Interviewer: The target is a DUF1919 domain-containing protein: MTIKEAVIEVCHKIFLPPYEKKMRRRLENHDFTFLASNCTAGIIYHRLGMKFLSPTINMFIWQDDFLKFVLDLPHYLGCELQFIETEEPYPVAMLDDIKLYFNHYKTAEEAREKWEERKKRMHMDNLYILMCDRDGITEDDMRKLEQVDCKNKVVLTAKPHPDIDFAFQLPEYANEDYVGYYLGKNAITDKTVVEKHFDFVKWLNGASPKDCHL

The starting nanobody, numbered sequentially, is: EVQLVESGGGLVQPGGSLRLSCAASGFSDWRRSVIGWVRRAPGKGEELVARIILYGGSTSYADSVKGRFTISADISKNTAYLQMNSLRVEDTAVYYCARSPGADSVGVSDFHYWGQGTLVTVSS

Structure prediction before any mutation:
Amino acid sequence: MTIKEAVIEVCHKIFLPPYEKKMRRRLENHDFTFLASNCTAGIIYHRLGMKFLSPTINMFIWQDDFLKFVLDLPHYLGCELQFIETEEPYPVAMLDDIKLYFNHYKTAEEAREKWEERKKRMHMDNLYILMCDRDGITEDDMRKLEQVDCKNKVVLTAKPHPDIDFAFQLPEYANEDYVGYYLGKNAITDKTVVEKHFDFVKWLNGASPKDCHL
Amino acid sequence: EVQLVESGGGLVQPGGSLRLSCAASGFSDWRRSVIGWVRRAPGKGEELVARIILYGGSTSYADSVKGRFTISADISKNTAYLQMNSLRVEDTAVYYCARSPGADSVGVSDFHYWGQGTLVTVSS
């Protein structure tokens, strides 16, 4: 173990347990379904010590396909996964016209099993939706989320969008056209870039994104 | 069949410059790729020195190369580049181009397709 690795391990022992403990104490909402276009939902459920109440776990969906997904959830949740052959070393499936990348699953059988199991755990009357401004998402696309019957939503953005109440700018990407990787973990605290700036517990308790700045 | 081919390596004096190219073929969703440049010096592990998310152009760099290296891409030509300036002896390594379809790719283990490598030697 290097000196650097030893310092990182000590920092995680100091900062991460109090952070997670505080999150769990602050949380008032324990039956939410968190739909995210990448691993964000799984990370947050894990921070909170919760069972996964969402099918979007350990996988990713490009933002344009994710928008389609959340705009017509009854349709897509009723579709069967059609696994396809690709160059990727993990299962990839079509769900009607959208593509799902099961990048943390070893087999299509495992991916289908977990998808179906976690769909059964969903609380459709308590949905929380997170996506970002990548993959060609415009302000008009973001506004489509106003149509979705959900408890709360947020779009992570590189640039400010003052006319969109649920847009949330990530300062690390202020000089970019779109957000970059926001699940990168701080070596000292183990918090992701998005957790550094966005109070997920406050948001899961019902606060609008603009009130969730840390 | 997917393929990544690096070129542009060679011998250069300290303070010099080189431009590496990575030509890709056979990928069905190239424009949604993340491209990384990974280097391996003799007797050392692998270091992800730069990466680019092709859609949107977001980049990141290892601290060891920040301000000296620039990653870029030409999506229409299925090609990524690494411009290496102010080269140092410690930059001597085999440089590999690597690809992932996931925008959340952050480390060497997240890249599943690799080129054969191109040798960069920095010496006086």
């Amino acid at each position: 173990m290097t000196i650097k690795e030893a310092v990182i391990e000590v920092c995680h022992k100091i900062f991460l347990p109090p952070y997670e403990k505080k999150m769990r104490r602050r949380l008032e909402n324990h039956d939410f379904t968190f739909l995210a276009s990448n691993c964000t939902a799984g990370i947050i459920y894990h921070r909170l010590g919760m069972k996964f109440l969402s099918p979007t776990i350990n996988m990713f969906i490009w933002q344009d396909d994710f928008l389609k997904f959340v705009l017509d959830l009854p349709h897509y949740l009723g579709c069967e996964l059609q696994f396809i052959e690709t160059e990727e070393p993990y299962p990839v499936a079509m769900l009607d016209d959208i593509k799902l990348y099961f990048n943390h699953y070893k087999t299509a059988e495992e991916a289908r099993e977990k998808w179906e199991e976690r769909k059964k755990r969903m609380h459709m009357d308590n949905l929380y939706i997170l996506m970002c401004d990548r993959d060609g998402i415009t302000e008009d696309d973001m506004r489509k989320l106003e149509q979705v019957d959900c408890k709360n939503k947020v779009v992570l953005t590189a640039k400010p969008h003052p006319d969109i109440d649920f847009a949330f700018q990530l300062p690390e990407y202020a000089n970019e056209d779109y957000v970059g990787y926001y699940l990168g973990k701080n070596a000292i605290t183990d918090k992701t870039v998005v957790e550094k700036h966005f109070d997920f517990v406050k948001w899961l308790n019902g606060a609008s994104p603009k009130d969730c700045h840390l | 069949e997917v393929q990544l081919v690096e070129s542009g390596g060679g011998l250069v004096q300290p303070g010099g410059s080189l431009r590496l190219s990575c030509a890709a073929s056979g990928f069905s969703d190239w424009r949604r790729s993340v491209i990384g440049w990974v280097r391996r010096a003799p007797g050392k592990g692998e270091e992800l020195v730069a990466r680019i998310i092709l859609y949107g152009g977001s980049t990141s760099y290892a601290d060891s190369v920040k301000g000296r290296f620039t990653i870029s891409a030409d999506i229409s030509k299925n090609t990524a580049y690494l411009q290496m300036n102010s080269l140092r002896v410690e930059d001597t390594a085999v440089y590999y181009c690597a690809r992932s379809p996931g925008a959340d790719s952050v480390g060497v283990s997240d890249f599943h397709y690799w080129g054969q490598g191109t040798l960069v030697t920095v010496s006086s």

Designer: Every structure and outcome here reflects a computational prediction of the interface, not a laboratory measurement.

Interviewer: How would p.Phe27Lys + p.Pro101Trp change the binder's engagement with the target?

Designer: Predicted engagement weakens greatly, so the start remains the incumbent. In CDR1, Phe27 grazes target Glu87, while CDR3's Pro101 rests against target Glu88. The variant cannot be placed reliably. Tryptophan may be too bulky, but either substitution could be responsible.

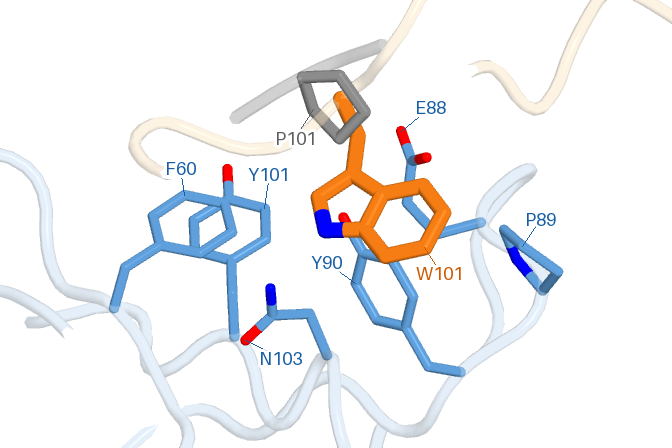
Here p.Pro101Trp is overlaid on the earlier pose, old side chain gray, new orange, and target residues including Glu88 and Tyr101 blue. Only one of the repeated predictions is pictured each time, with dashes for its possible hydrogen bonds; some don't hold up in repeat predictions, and the text doesn't count them.

Interviewer: Say whether p.Gly102Leu hurts or helps binding.

Designer: It helps predicted binding greatly, and this design becomes the incumbent. The CDR3 glycine hardly reaches target Phe60, whereas leucine nestles against target Phe60, Tyr90, Tyr101 and Asn103, probably filling a largely aromatic hollow. Binder Pro101 gains a backbone hydrogen bond to target Trp62, though binder Ser28 loses its bonds to target Glu87.

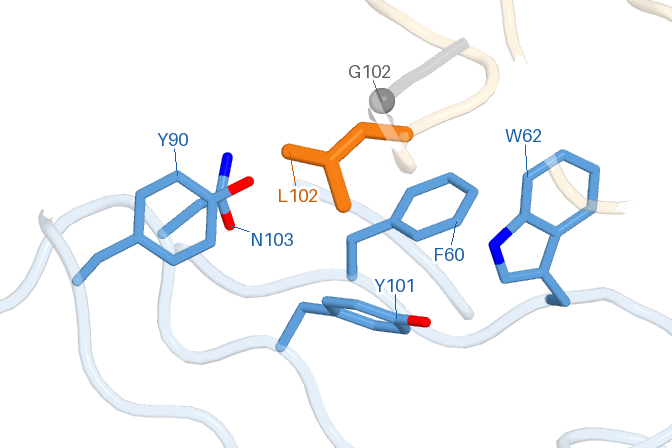
The p.Gly102Leu substitution appears among target Phe60, Tyr90, Tyr101 and Asn103.

Interviewer: Does p.Arg32Glu + p.Gly56Tyr strengthen binding?

Designer: No, modelled binding gets much weaker, with no dependable pose. CDR1's Arg32 lies against target Trp62 and forms salt bridges with target Asp64 and Asp65, which would probably repel glutamate. The change at CDR2's Gly56, which skims target Tyr178, may also contribute.

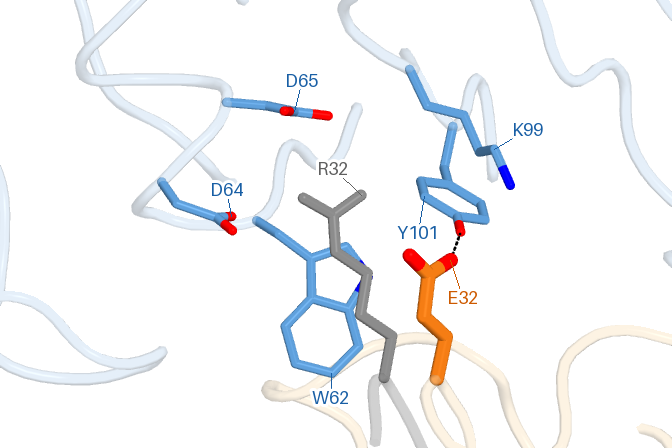
Target Trp62, Asp64 and Asp65 are drawn with p.Arg32Glu.

Interviewer: How would p.Ala103Met + p.Asp104Ala change engagement?

Designer: Computed engagement falls sharply, and the binder's placement becomes uncertain. In CDR3, Ala103 touches target Phe60 and Trp62, while Asp104 hydrogen-bonds to target Asn38 and pairs with target Arg134. Alanine cannot supply those polar interactions, and methionine may crowd its neighbors.

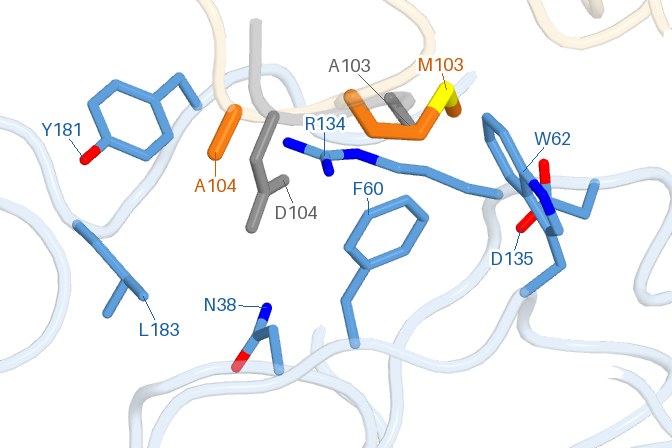
The pair p.Ala103Met + p.Asp104Ala appears with target Asn38, Phe60, Trp62 and Arg134.

Interviewer: Does p.Ile53Val + p.Leu102Phe hurt or help?

Designer: It hurts badly in the prediction. Valine in CDR2 still touches target Trp62, phenylalanine keeps leucine's partners, and CDR1 even gains polar interactions. The contacts do not explain this loss.

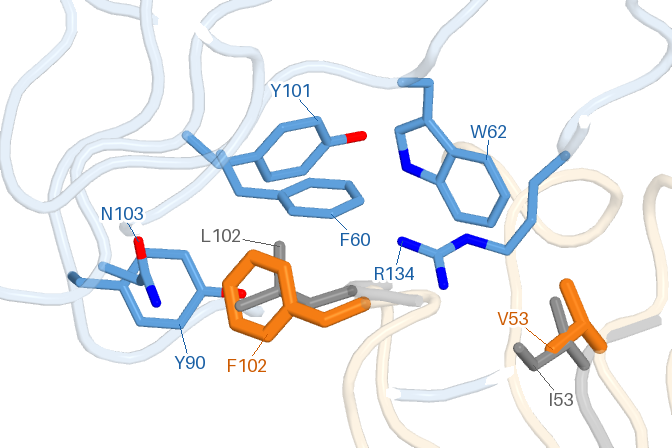
Target Phe60, Trp62, Tyr90 and Tyr101 accompany p.Ile53Val + p.Leu102Phe.

Interviewer: Does p.Pro101Tyr strengthen binding?

Designer: No, predicted binding gets weaker. Tyrosine keeps proline's contacts and adds a hydrogen bond to target Glu87, but binder Arg99 loses its salt bridge with target Glu88. The larger ring may disturb that pairing.

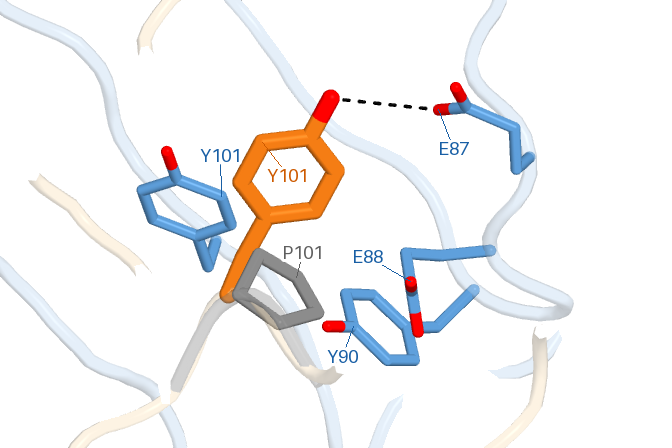
The p.Pro101Tyr substitution is shown with target Glu87, Glu88 and Tyr101.

Interviewer: What would p.Asp104Gly do to engagement?

Designer: It is predicted to weaken it severely, leaving no trustworthy pose. Glycine removes the side chain that bonds to target Asn38 and Arg134 and leans on target Phe60 and Tyr181. This lone substitution points to the aspartate's importance, though added loop flexibility could also matter.

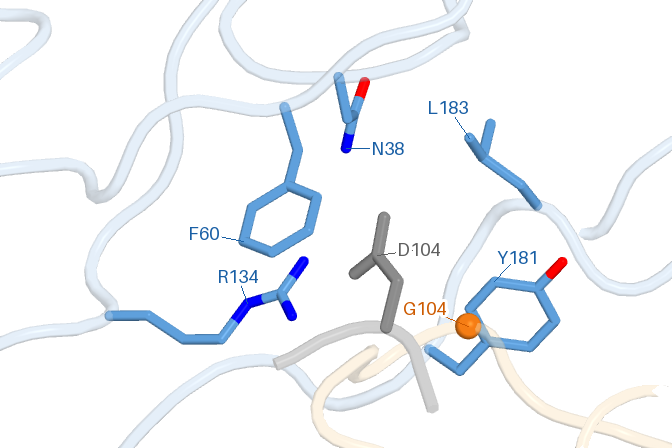
Target Asn38, Arg134 and Tyr181 are drawn with p.Asp104Gly.

Interviewer: Say whether p.Ala103Glu hurts or helps.

Designer: It hurts modelled binding. Glutamate gains a salt bridge with target Arg134 but approaches the like-charged target Asp135. Binder positions 53, 55 and 103 all lose contact with target Trp62. Repulsion and lost packing plausibly outweigh the new bridge.

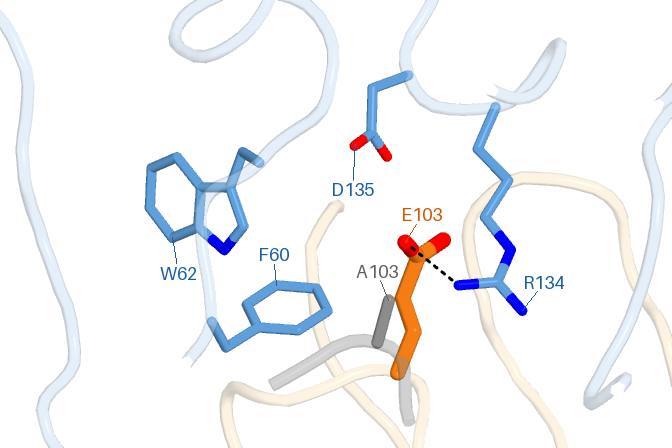
The p.Ala103Glu substitution appears with target Trp62, Arg134 and Asp135.

Interviewer: Does p.Ser28Thr + p.Pro101Ala strengthen binding?

Designer: Yes, predicted binding strengthens, and both substitutions join the incumbent. CDR1's Ser28 has no stable partner, whereas threonine packs against and hydrogen-bonds to target Glu87. Alanine preserves proline's contacts, suggesting the ring is dispensable. Binder Asp29 also regains a salt bridge with target Lys99. Neither substitution can be credited alone.

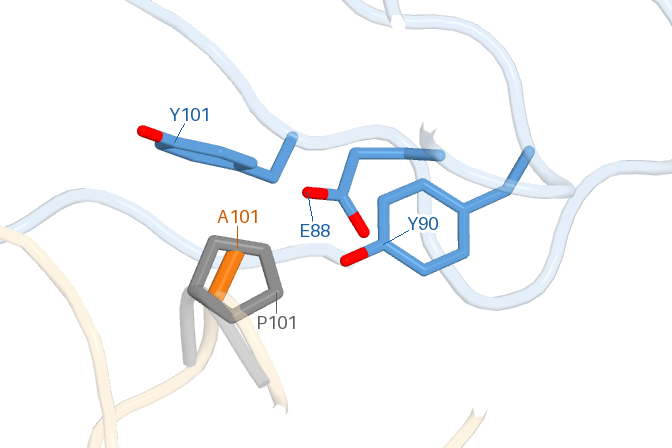
Target Glu88, Tyr90 and Tyr101 accompany p.Pro101Ala.

Interviewer: How would p.Thr28Arg + p.Arg99Tyr change engagement?

Designer: Computed engagement weakens. Arginine at binder position 28 loses threonine's hold on target Glu87. In CDR3, Arg99's salt bridges with target Glu87 and Glu88 give way to a tyrosine that only brushes Glu88. Positive charge apparently needs proper placement to engage this acidic loop.

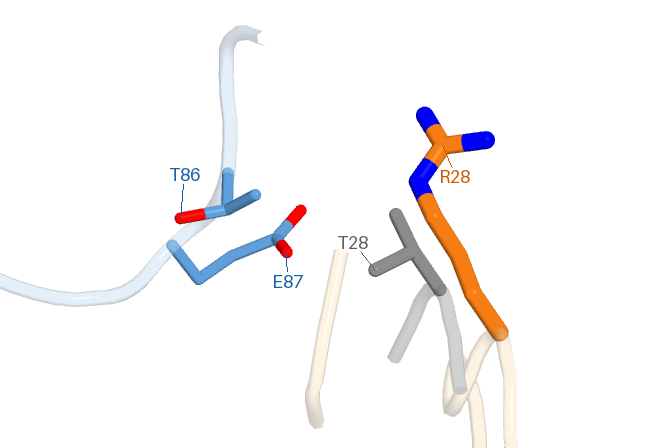
The p.Thr28Arg substitution is shown with target Thr86 and Glu87.

Interviewer: Does p.Ile53Phe + p.Asp104Leu hurt or help?

Designer: It hurts predicted binding greatly, and no convincing pose emerges. Leucine resembles aspartate in shape but cannot make its bonds to target Asn38 and Arg134. Phenylalanine might also fit poorly where isoleucine meets target Trp62.

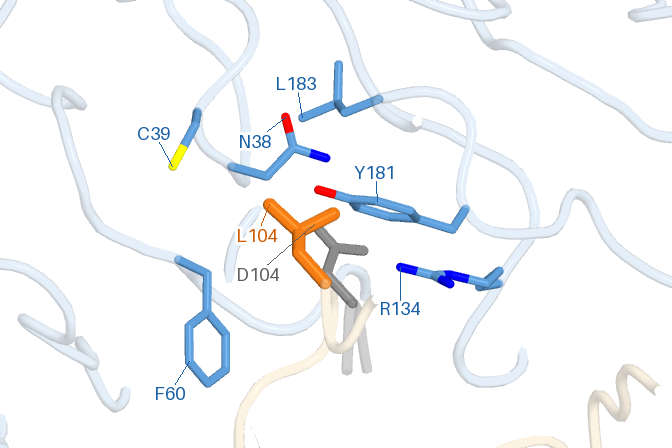
Target Asn38, Phe60, Arg134 and Tyr181 are drawn with p.Asp104Leu.

Interviewer: Does p.Gly26Asp + p.Arg32Thr strengthen binding?

Designer: No, modelled binding gets far weaker, with the pose unresolved. Threonine lacks arginine's reach and charge for target Asp64 and Asp65. CDR1's Gly26 has no lasting contact, but replacing it could alter the loop, so the blame may be shared.

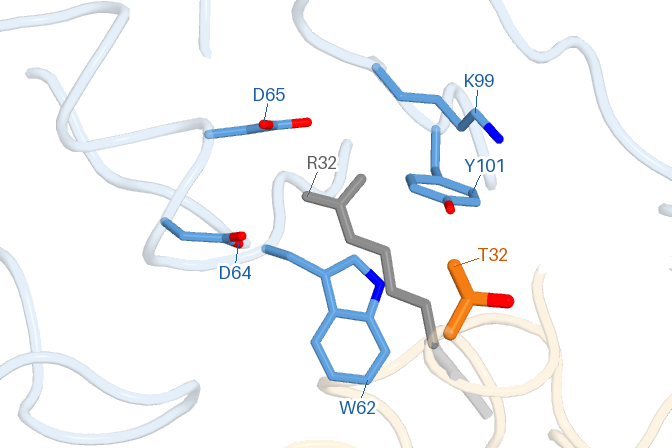
Overlaid on the earlier pose, p.Arg32Thr appears with target Trp62, Asp64 and Asp65.

Interviewer: How would p.Asp29Tyr + p.Ser33Met affect engagement?

Designer: Predicted engagement drops steeply. In CDR1, tyrosine trades aspartate's salt bridge with target Lys99 for a hydrogen bond and packing, and also touches target Trp62. Methionine loses serine's faint contact with that tryptophan. Packing against target Glu87 and Glu88 also thins, so the lost charge pair may be only part of the cause.

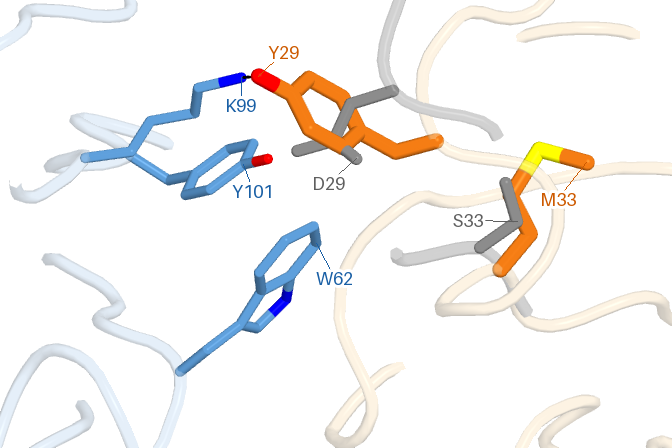
Target Trp62, Lys99 and Tyr101 accompany p.Asp29Tyr + p.Ser33Met.

Interviewer: Say whether p.Leu102Met + p.Asp104Ser hurts or helps.

Designer: It hurts computed binding greatly. Methionine keeps target Phe60 and Asn103 but loses Tyr90 and Tyr101. Of aspartate's partners, serine retains only target Tyr181. CDR3 thus gives up both aromatic packing and polar bonds, and either loss could matter.

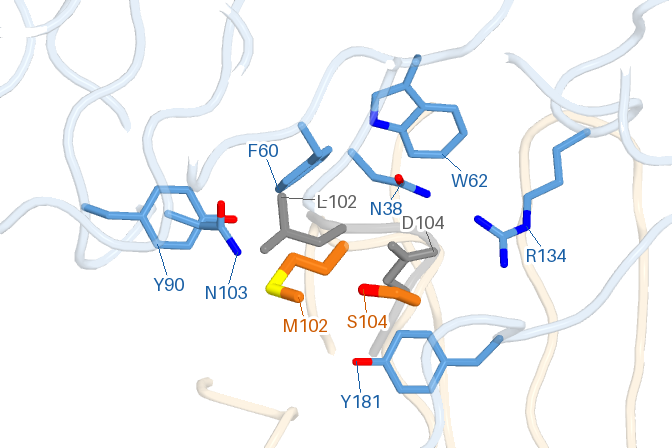
The pair p.Leu102Met + p.Asp104Ser appears with target Asn38, Phe60, Tyr90 and Arg134.

Interviewer: Does p.Tyr55Gln + p.Ser58Ala strengthen binding?

Designer: Yes, binding is predicted to strengthen, making this the incumbent. In CDR2, glutamine keeps tyrosine's contact with target Trp62 and its hydrogen bonds to target Asp64 and the Asp135 backbone. Alanine settles against target Tyr178, where serine has no consistent contact, and binder Ile53 now reaches target Arg134. The added packing may outweigh some lost CDR3 contacts, but the substitutions' effects cannot be separated.

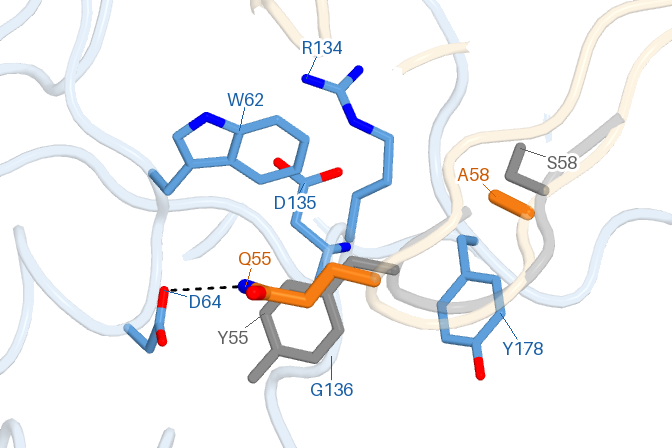
Target Trp62, Asp64, Asp135 and Tyr178 are drawn with p.Tyr55Gln + p.Ser58Ala.

Interviewer: How would p.His112Asp change engagement?

Designer: Predicted engagement stays about the same, so the incumbent keeps histidine. Either residue at this CDR3 position rests on target Pro89. Aspartate brings a like charge near target Glu88, apparently at little cost.

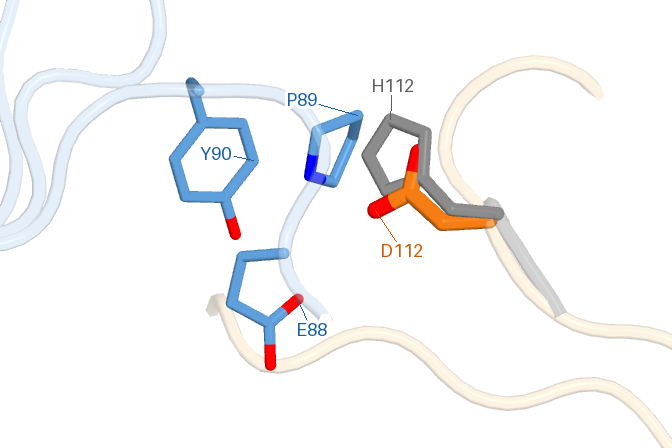
The p.His112Asp substitution appears with target Glu88, Pro89 and Tyr90.

Interviewer: Which design is best overall?

Designer: The one carrying p.Ser28Thr + p.Tyr55Gln + p.Ser58Ala + p.Pro101Ala + p.Gly102Leu, with a confidently modelled interface and much better predicted binding than the start: EVQLVESGGGLVQPGGSLRLSCAASGFTDWRRSVIGWVRRAPGKGEELVARIILQGGATSYADSVKGRFTISADISKNTAYLQMNSLRVEDTAVYYCARSALADSVGVSDFHYWGQGTLVTVSS

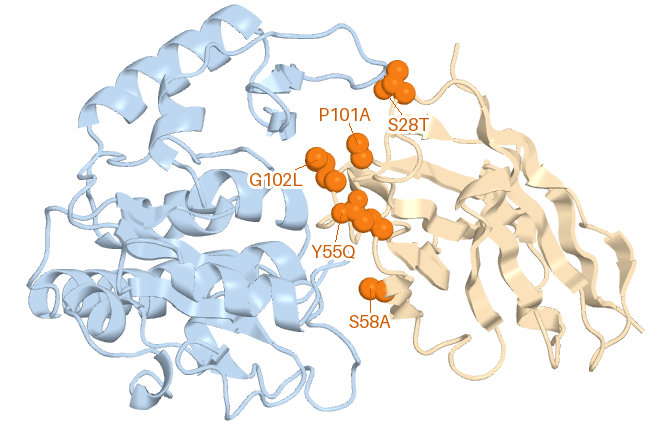
The whole complex shows the target in pale blue, the binder in pale orange, and side chains differing from the start as orange spheres.

Interviewer: What does this target want from a binder?

Designer: In CDR3, the predictions favor leucine at 102 against the target's aromatic Phe60, Tyr90 and Tyr101, and aspartate at 104 for target Asn38 and Arg134. Single substitutions support both. They also favor small residues at binder positions 101 and 103.

Paired substitutions suggest the rest: binder Arg32 for target Asp64 and Asp65, binder Asp29 for target Lys99, and binder Thr28 and Arg99 for the target's acidic Glu87–Glu88 loop. CDR2 fares best with isoleucine at 53, a hydrogen-bonding glutamine at 55 and alanine at 58.

The predictions disfavor removing those charge pairs, placing bulky aromatics at binder position 101, or putting glutamate at 103 beside target Asp135, even when a new contact forms.